The target was a DUF7716 domain-containing protein from Clostridia.

Target sequence: MIKDKSCLFKDIIEDMKNIYLEFGDEKLIEDDDWCIYTVEEKLEPDTECYVFDYPDYDDETGEEILPEYAVKHQMKCVTTCEALQDVIANSLSQRSDLTVEQLIDAVNYYFDKIAFMEF

Starting nanobody (VHH), numbered sequentially along the chain: QVQLVESGGGLVQAGGTLKLSCAASGSIFFYESLAWYRQAPGKQRELVASITRAGRTKYADSVKGRFTISKDNAENTLYLRMNSLKPEDTAVYYCKAEMWRNRGVKFYWGQGTQVTVSS

The predicted pose of the binder on its target:
């Protein structure tokens, strides 16, 4: 995933879908160490997202240190690459012809229900 | 408040075995990911191994084949079995949890347990 750049949530999901379908699960999880940051409360297809590293850790206070750009723009870490990878792999293992919109539905279902959507 | 308590560290000879435990407050079913990190003196904290709610694991190249991450949802405990220990494995080992909270992801860290491997 390209870091430090604005993108739409649907484009992130489409890239992950294409990696999984062409190269499989092992290749999907190799693209790691990133999180999605946004100001939005919901992740919809056209939600503007930024991809940055995981929050850092302050050795003295033990508190998270968000990426500087996310702090400046009052963004939150809304999901990790691991969570998205789990949902994408689970969904596409059920049906390989799922659309990006169906995968986004599965992502939101997963966060709301703490369960994988069935297809 | 999520609380994570590591145990099982200590002094061991090279080639030896240790098993670390991380006891979590509350049900670990709700944690998207659990992980072990380590920090040697003068170095940055690095990922050792992680396991997601779905059971997907990832290992640092330096520990593959020697370390095994696992969890027990009934006991709310994360484990790291470390075999064939080397002096370069000497570090403080930290438990980390990822949990969804308030429209976002929150990260929690334990206080760490020292592992010292003598040559």
């Amino acid at each position: 995933m390209i870091k430090d750049k604005s993108c739409l949530f649907k484009d992130i999901i489409e890239d992950m879908k294409n990696i999984y379908l062409e190269f499989g699960d092992e290749k999907l999880i190799e693209d790691d160490d990133w999180c999605i940051y946004t100001v939005e409360e919901k992740l919809e297809p056209d939600t503007e997202c930024y991809v940055f590293d995981y929050p850092d850790y302050d050795d003295e206070t033990g508190e998270e240190i968000l990426p500087e750009y996310a702090v400046k723009h009052q963004m939150k870490c809304v999901t990790t690459c691991e969570a998205l990878q789990d949902v994408i792999a689970n969904s596409l293992s059920q049906r390989s012809d799922l659309t990006v919109e169906q995968l986004i539905d599965a992502v939101n279902y997963y966060f709301d229900k703490i369960a994988f959507m069935e297809f | 408040q999520v609380q994570l308590v590591e145990s099982g560290g200590g002094l061991v000879q090279a080639g030896g075995t240790l098993k670390l435990s991380c006891a979590a407050s509350g049900s670990i079913f709700f944690y998207e990911s659990l992980a072990w990190y380590r920090q040697a003196p003068g170095k940055q904290r690095e990922l050792v191994a992680s396991i997601t709610r779905a059971g997907r694991t990832k290992y640092a190249d330096s520990v593959k084949g020697r370390f095994t991450i696992s969890k027990d949802n009934a006991e709310n405990t994360l484990y790291l079995r470390m075999n064939s220990l080397k002096p370069e494995d000497t570090a403080v080992y930290y438990c980390k949890a990822e949990m969804w909270r308030n429209r976002g992801v929150k990260f929690y860290w334990g206080q760490g347990t020292q592992v010292t491997v003598s040559s």

All structures and binding effects here were computed, not measured, and await experimental testing.

Phe29→Tyr + Glu98→Asn + Phe107→Trp left predicted binding essentially unchanged from the starting design, which remained the template. In CDR3, Trp107 kept most of the phenylalanine's contacts, against target Pro55, Glu64, Cys77 and Thr80, suggesting room for a larger ring. Asn98 removed a negative charge near target Glu82 but gave up a hydrogen bond to Thr80, while Tyr29 in CDR1 lost touch with target Ile114.

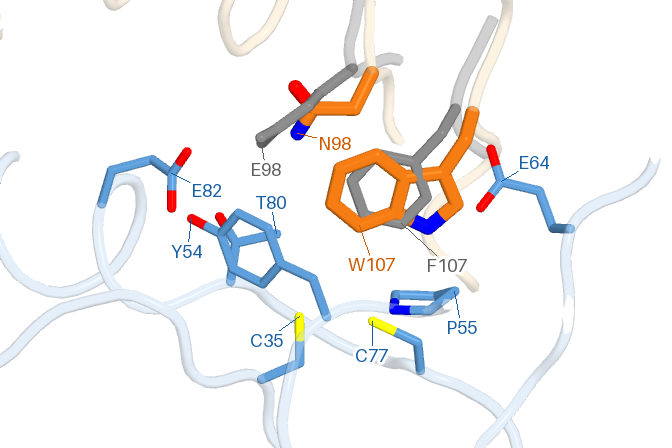
Phe107→Trp and Glu98→Asn near target Pro55, Cys77, Thr80 and Glu82, with old side chains gray, new ones orange and target residues blue. Throughout, dashed lines are the polar contacts of just the one model drawn; a bond that most other predictions lack is treated as absent in the text.

Arg103→Glu + Phe107→Leu reduced predicted binding. Of the target residues around the ring at 107, leucine reached only Pro55, and Glu103 lost the arginine's contact with target Glu41. A poorly filled site at 107 or the charge reversal could each have contributed.

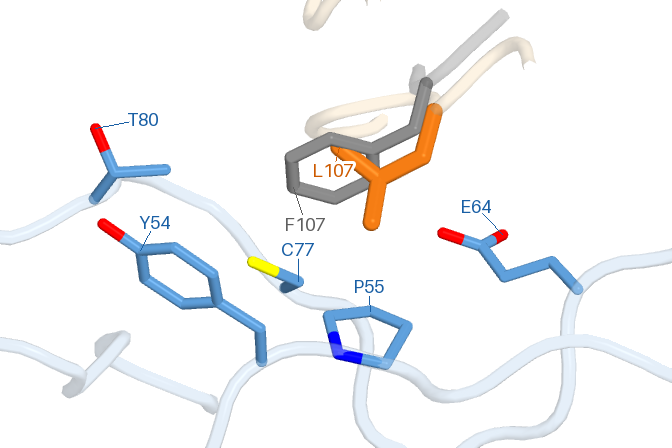
Phe107→Leu beside target Tyr54, Pro55, Glu64, Cys77 and Thr80.

Thr52→Asp + Gly104→Ser was computed to be strongly unfavorable, and the model could not place the variant reliably. Thr52 in CDR2 had hydrogen-bonded to target Asp86, so a carboxylate there would probably be repelled. Gly104 had only grazed target Cys77 and Val78.

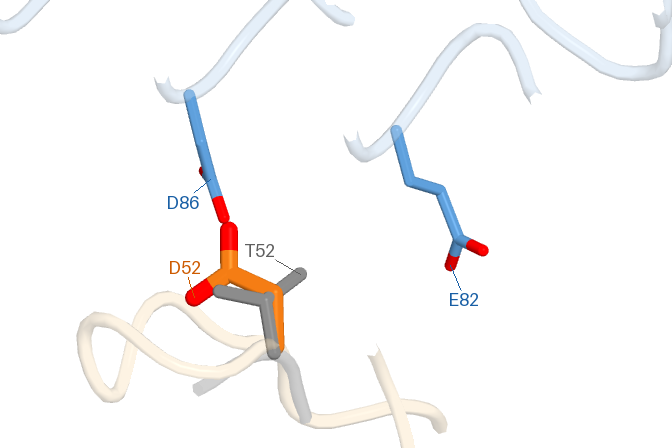
Thr52→Asp near target Glu82 and Asp86, with the variant overlaid on the template's pose.

Ser33→Arg + Arg56→Met made the nanobody much less likely to bind, by the model, and its placement was again uncertain. Ser33 in CDR1 had hydrogen-bonded to target Glu82, and Arg56 in CDR2 had formed salt bridges with target Asp25 and Asp86. Uncharged methionine cannot make those bridges, a plausible cause of the loss.

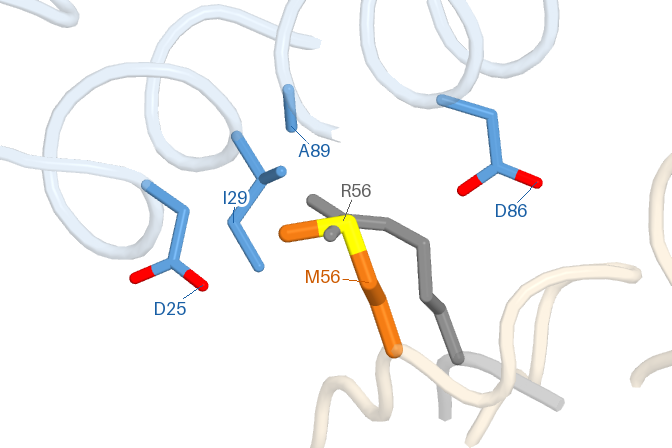
Arg56→Met near target Asp25, Ile29, Asp86 and Ala89.

With Arg53→Phe + Trp100→Leu, predicted binding improved, and this variant became the template. Phe53 in CDR2 traded a hydrogen bond to target Tyr110 for nonpolar contact with Tyr110 and Phe116, while staying against Ile114. Leu100 in CDR3 retained the tryptophan's contacts with target Tyr110 and Phe111 and added Ile114. Together they appeared to fit this hydrophobic patch better.

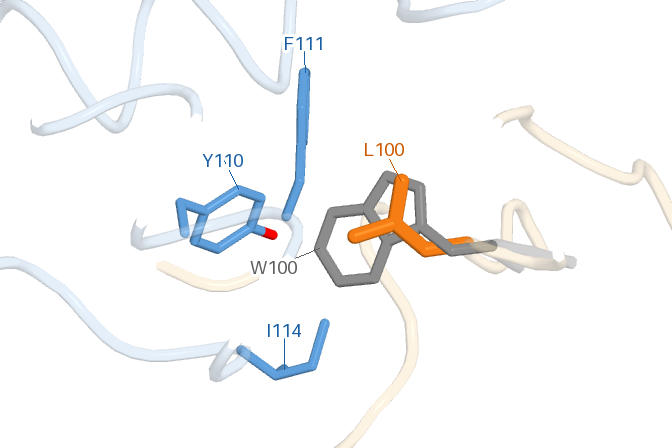
Trp100→Leu beside target Tyr110, Phe111 and Ile114.

Thr52→Tyr + Arg56→Glu sharply reduced predicted binding and yielded no dependable model of the complex. Both original residues had engaged target Asp86. Glutamate presumably turned Arg56's attraction to target Asp25 and Asp86 into repulsion, and tyrosine may have been too bulky for the threonine's place.

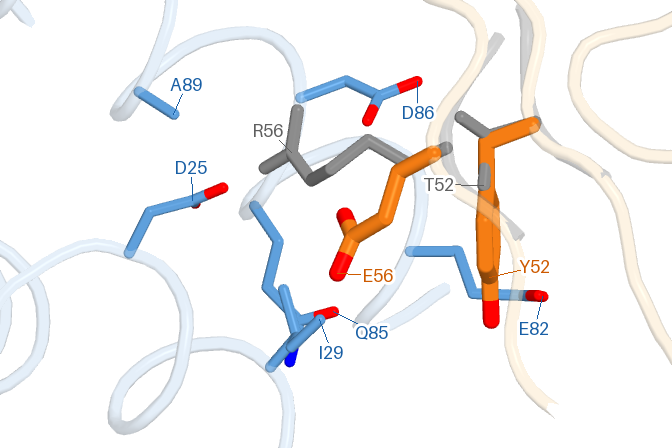
Thr52→Tyr and Arg56→Glu near target Asp25, Glu82 and Asp86, overlaid on the template's pose.

Ser33→Arg + Gly104→Arg + Val105→Ala was computed to be favorable, and all three were carried forward. Arg33 replaced serine's hydrogen bond to target Glu82 with a salt bridge, and Ala105 preserved the backbone-to-backbone hydrogen bond with target Cys77. Arg104 lay against target Lys76 despite their like charges. The binder's Lys58 and Arg103 also gained salt bridges, to target Glu82 and Asp112 respectively. Arg33's presence here suggested that losing Arg56 had been the greater problem in the earlier pairing.

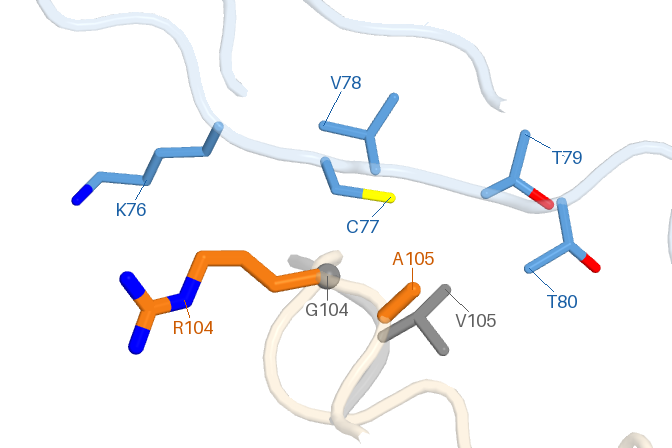
Gly104→Arg and Val105→Ala along target Lys76 to Thr80.

By the model, Arg33→Lys + Phe107→Lys was far less likely to bind. Lys33 still bridged to target Glu82, but Lys107 abandoned all the ring's contacts, including Tyr54, Pro55 and Cys77, for a salt bridge with target Asp56. Framework Arg45 also came away from target Tyr57. The new ion pair apparently could not replace the aromatic packing.

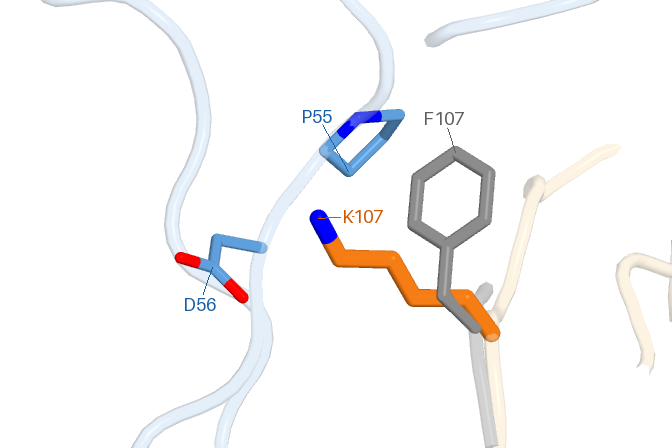
Phe107→Lys near target Pro55 and Asp56, with the template overlaid on the new pose.

Predicted binding was greatly reduced by Phe30→Leu + Lys58→Arg + Glu98→Ile. Leu30 in CDR1 lost the contact with target Ile114. Arg58 in CDR2 kept the salt bridge to target Asp32 but exchanged the one to Glu82 for a hydrogen bond to Gln85. Ile98 settled against target Tyr54 and Thr80, while the binder's Phe107 lost Thr80. These mixed changes did not clearly explain so large a drop.

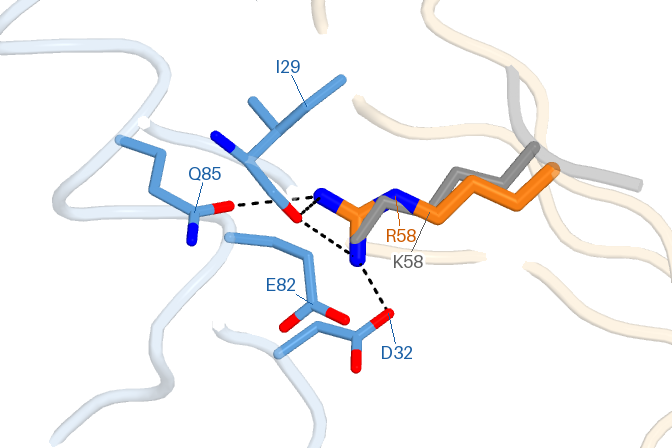
Lys58→Arg near target Ile29, Asp32, Glu82 and Gln85.

Lys58→Tyr + Glu98→Asp was computed to be unfavorable. Lysine had bridged target Asp32 and Glu82 and hydrogen-bonded to the backbone of target Ile29, whereas tyrosine merely brushed Asp32. Asp98 stayed near target Glu82, as glutamate had, so the lost positive charge at 58 seemed the likelier cause.

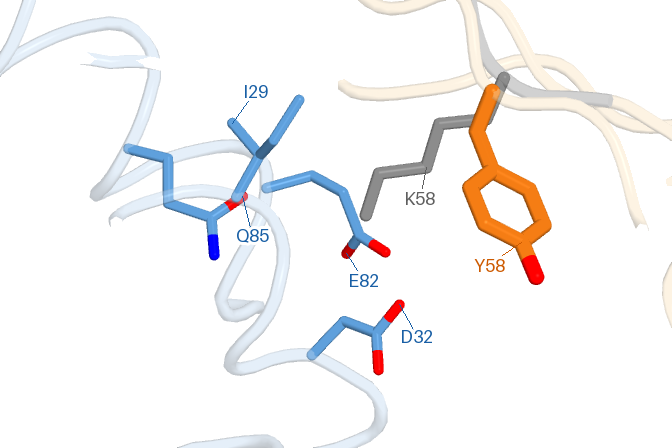
Lys58→Tyr near target Ile29, Asp32, Glu82 and Gln85.

For Glu98→Leu + Leu100→Met, predicted binding was much reduced. Leu98 rested on target Thr80, and Met100 touched target Phe111 as leucine had, but the binder's Lys58 lost its bridge to target Glu82. The contacts offered little explanation, although both isoleucine and leucine at 98 had now accompanied large losses despite removing a like-charge pair.

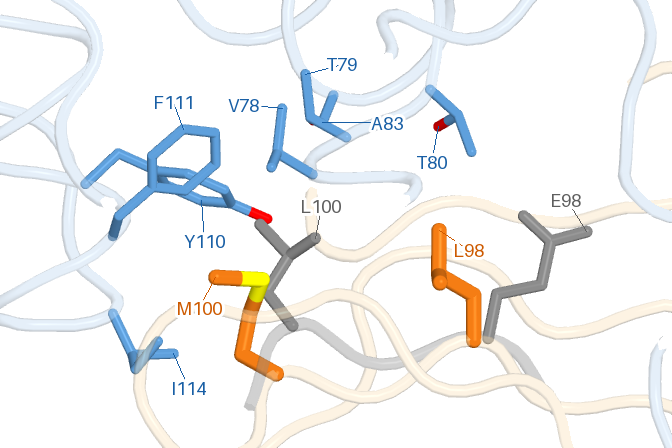
Glu98→Leu and Leu100→Met near target Thr80, Tyr110 and Phe111.

Glu32→Arg + Leu100→Tyr was less likely to bind, according to the model. In CDR1, Arg32 kept contact with target Ala83 and Tyr110, added Phe111 and hydrogen-bonded to Thr79; Tyr100 still met Phe111. However, the binder's Lys58 lost its bonds to target Ile29 and Glu82, and Arg103 lost its hydrogen bond to target Asn108. The two larger side chains may have displaced other parts of the interface.

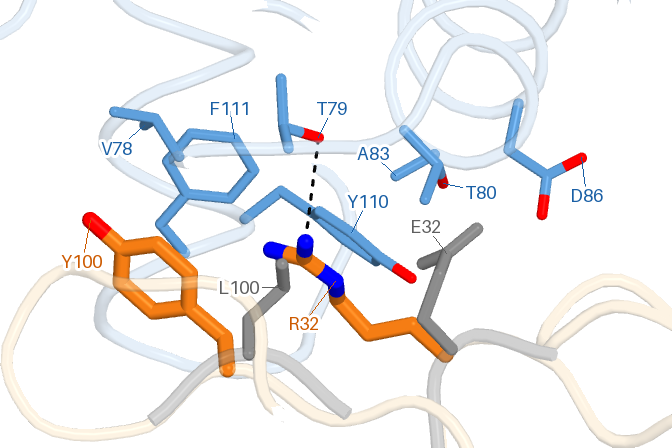
Glu32→Arg and Leu100→Tyr near target Thr79, Ala83, Tyr110 and Phe111.

Phe29→Asp + Glu32→Val improved predicted binding and gave the next template. Phe29 had only skimmed target Ile114, and Asp29 made no stable contact. Val32 stayed against target Tyr110 but no longer reached Ala83, and the binder's Lys58 lost its bridge to target Glu82. No added contact explained the gain, though removing a carboxylate from beside a hydrophobic patch may have helped.

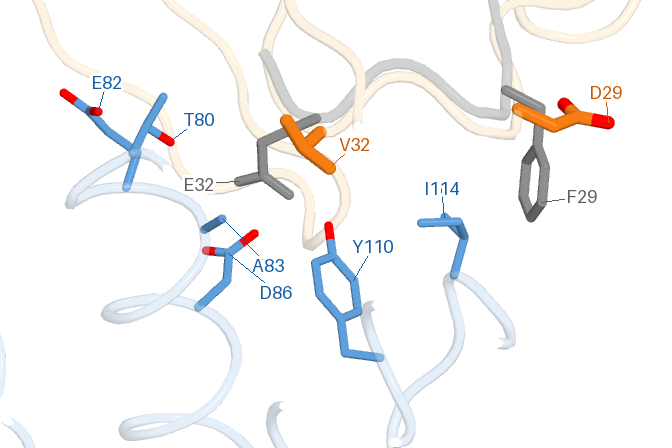
Phe29→Asp and Glu32→Val with target Ala83, Asp86, Tyr110 and Ile114.

Phe30→Arg + Glu98→Asp was computed to be favorable, and both substitutions entered the template. Arg30 maintained contact with target Ile114 and added hydrogen bonds to the backbone of Phe111 and Asp112, at the end of a helix, where exposed carbonyls suit a positive donor. Asp98 remained near target Glu82, and the binder's Val32 picked up target Ala83. Since Asp98 had also appeared in a less favorable variant, Arg30 was the more plausible contributor.

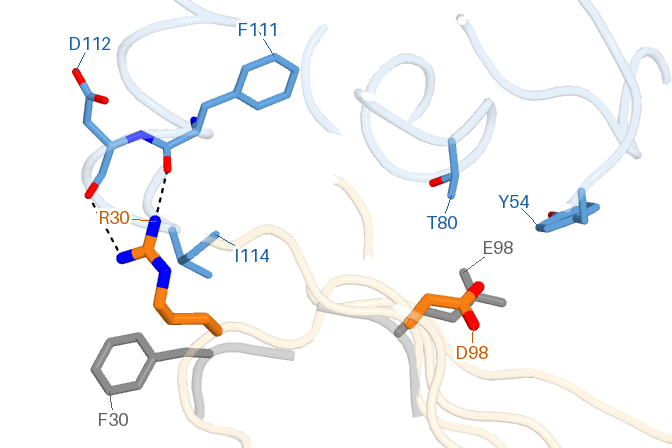
Phe30→Arg and Glu98→Asp with target Thr80, Phe111, Asp112 and Ile114.

Leu100→Gly + Arg103→Ala led to a large reduction in predicted binding. Leucine had covered target Thr79, Tyr110 and Phe111, while glycine made only glancing contact with Phe111 and Ile114. Ala103 touched target Leu43 in place of Glu41. Trimming both side chains probably left CDR3 with too little hold on the target.

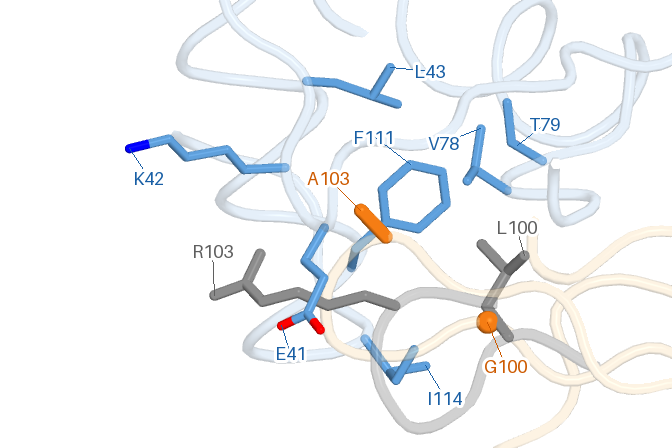
Leu100→Gly and Arg103→Ala near target Glu41, Leu43, Thr79 and Phe111.

With Arg30→His + Arg104→Leu, predicted binding stayed about level, and the template was retained. His30 still touched target Ile114 but lost the backbone hydrogen bonds. Leu104 kept the contact with target Lys76 without the charge repulsion. The effects may have canceled, or both may have been small.

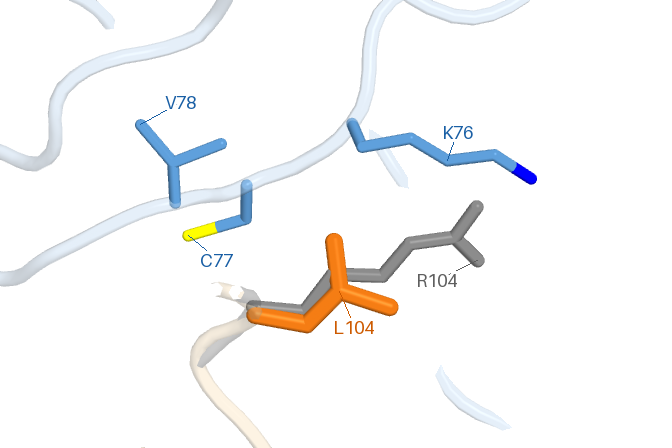
Arg104→Leu beside target Lys76, Cys77 and Val78.

Ile28→Thr + Tyr31→Ile was more likely to bind, by the model, and was adopted. Position 28 had no lasting target contact before or after, and position 31 stayed at the fringe of target Ile114. The neighboring Val32 shifted from target Ala83 to Ile114, and Leu100 lost target Thr79. Direct contacts did not account for the gain, which may have reflected a change in the shape of CDR1.

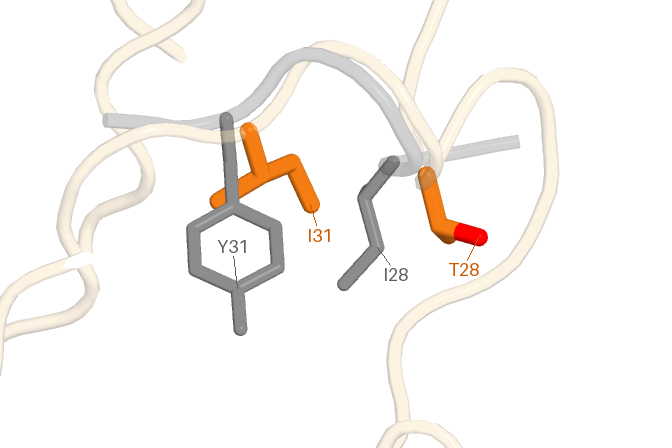
Ile28→Thr and Tyr31→Ile, with no target residue close enough to be drawn.

This last variant was the best overall, with a confidently modeled interface and predicted binding greatly improved over the start. It carried Ile28→Thr + Phe29→Asp + Phe30→Arg + Tyr31→Ile + Glu32→Val + Ser33→Arg + Arg53→Phe + Glu98→Asp + Trp100→Leu + Gly104→Arg + Val105→Ala.

Final sequence: QVQLVESGGGLVQAGGTLKLSCAASGSTDRIVRLAWYRQAPGKQRELVASITFAGRTKYADSVKGRFTISKDNAENTLYLRMNSLKPEDTAVYYCKADMLRNRRAKFYWGQGTQVTVSS

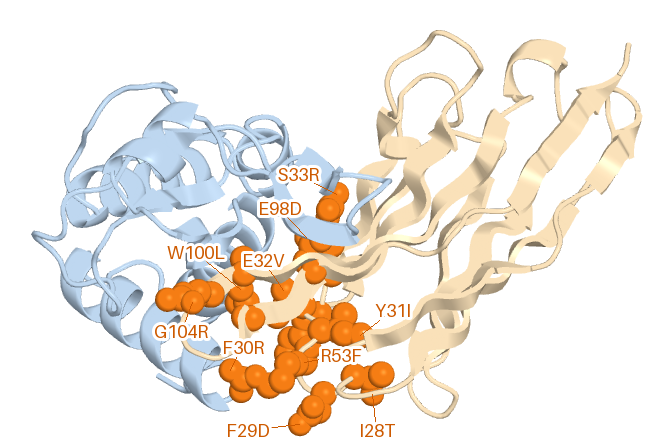
The final complex, with the target pale blue, the binder pale orange and side chains that differ from the start as orange spheres.

Although no substitution was tested alone, the predictions favored three main features. The first was positive charge facing the target's acidic residues: binder Arg33 at Glu82, Arg56 at Asp25 and Asp86, Lys58 at Asp32, and Arg103 at Glu41 and Asp112, with a small hydrogen-bonding Thr52 beside Asp86. The second was nonpolar cover for target Tyr110, Phe111, Ile114 and Phe116, supplied by binder Val32, Phe53 and Leu100, with Arg30 bonding to the backbone at the patch's edge. The third was an aromatic ring at binder position 107 against target Pro55 and Cys77, near Ala105's backbone hydrogen bond to Cys77.

The predictions disfavored variants with acidic residues at binder positions 52, 56 or 103, tyrosine at 52, loss of the positive charge at 56, 58 or 103, or a nonaromatic residue at 107. They also preferred a polar residue to leucine or isoleucine at 98, even beside target Glu82, and leucine to glycine, methionine or tyrosine at 100.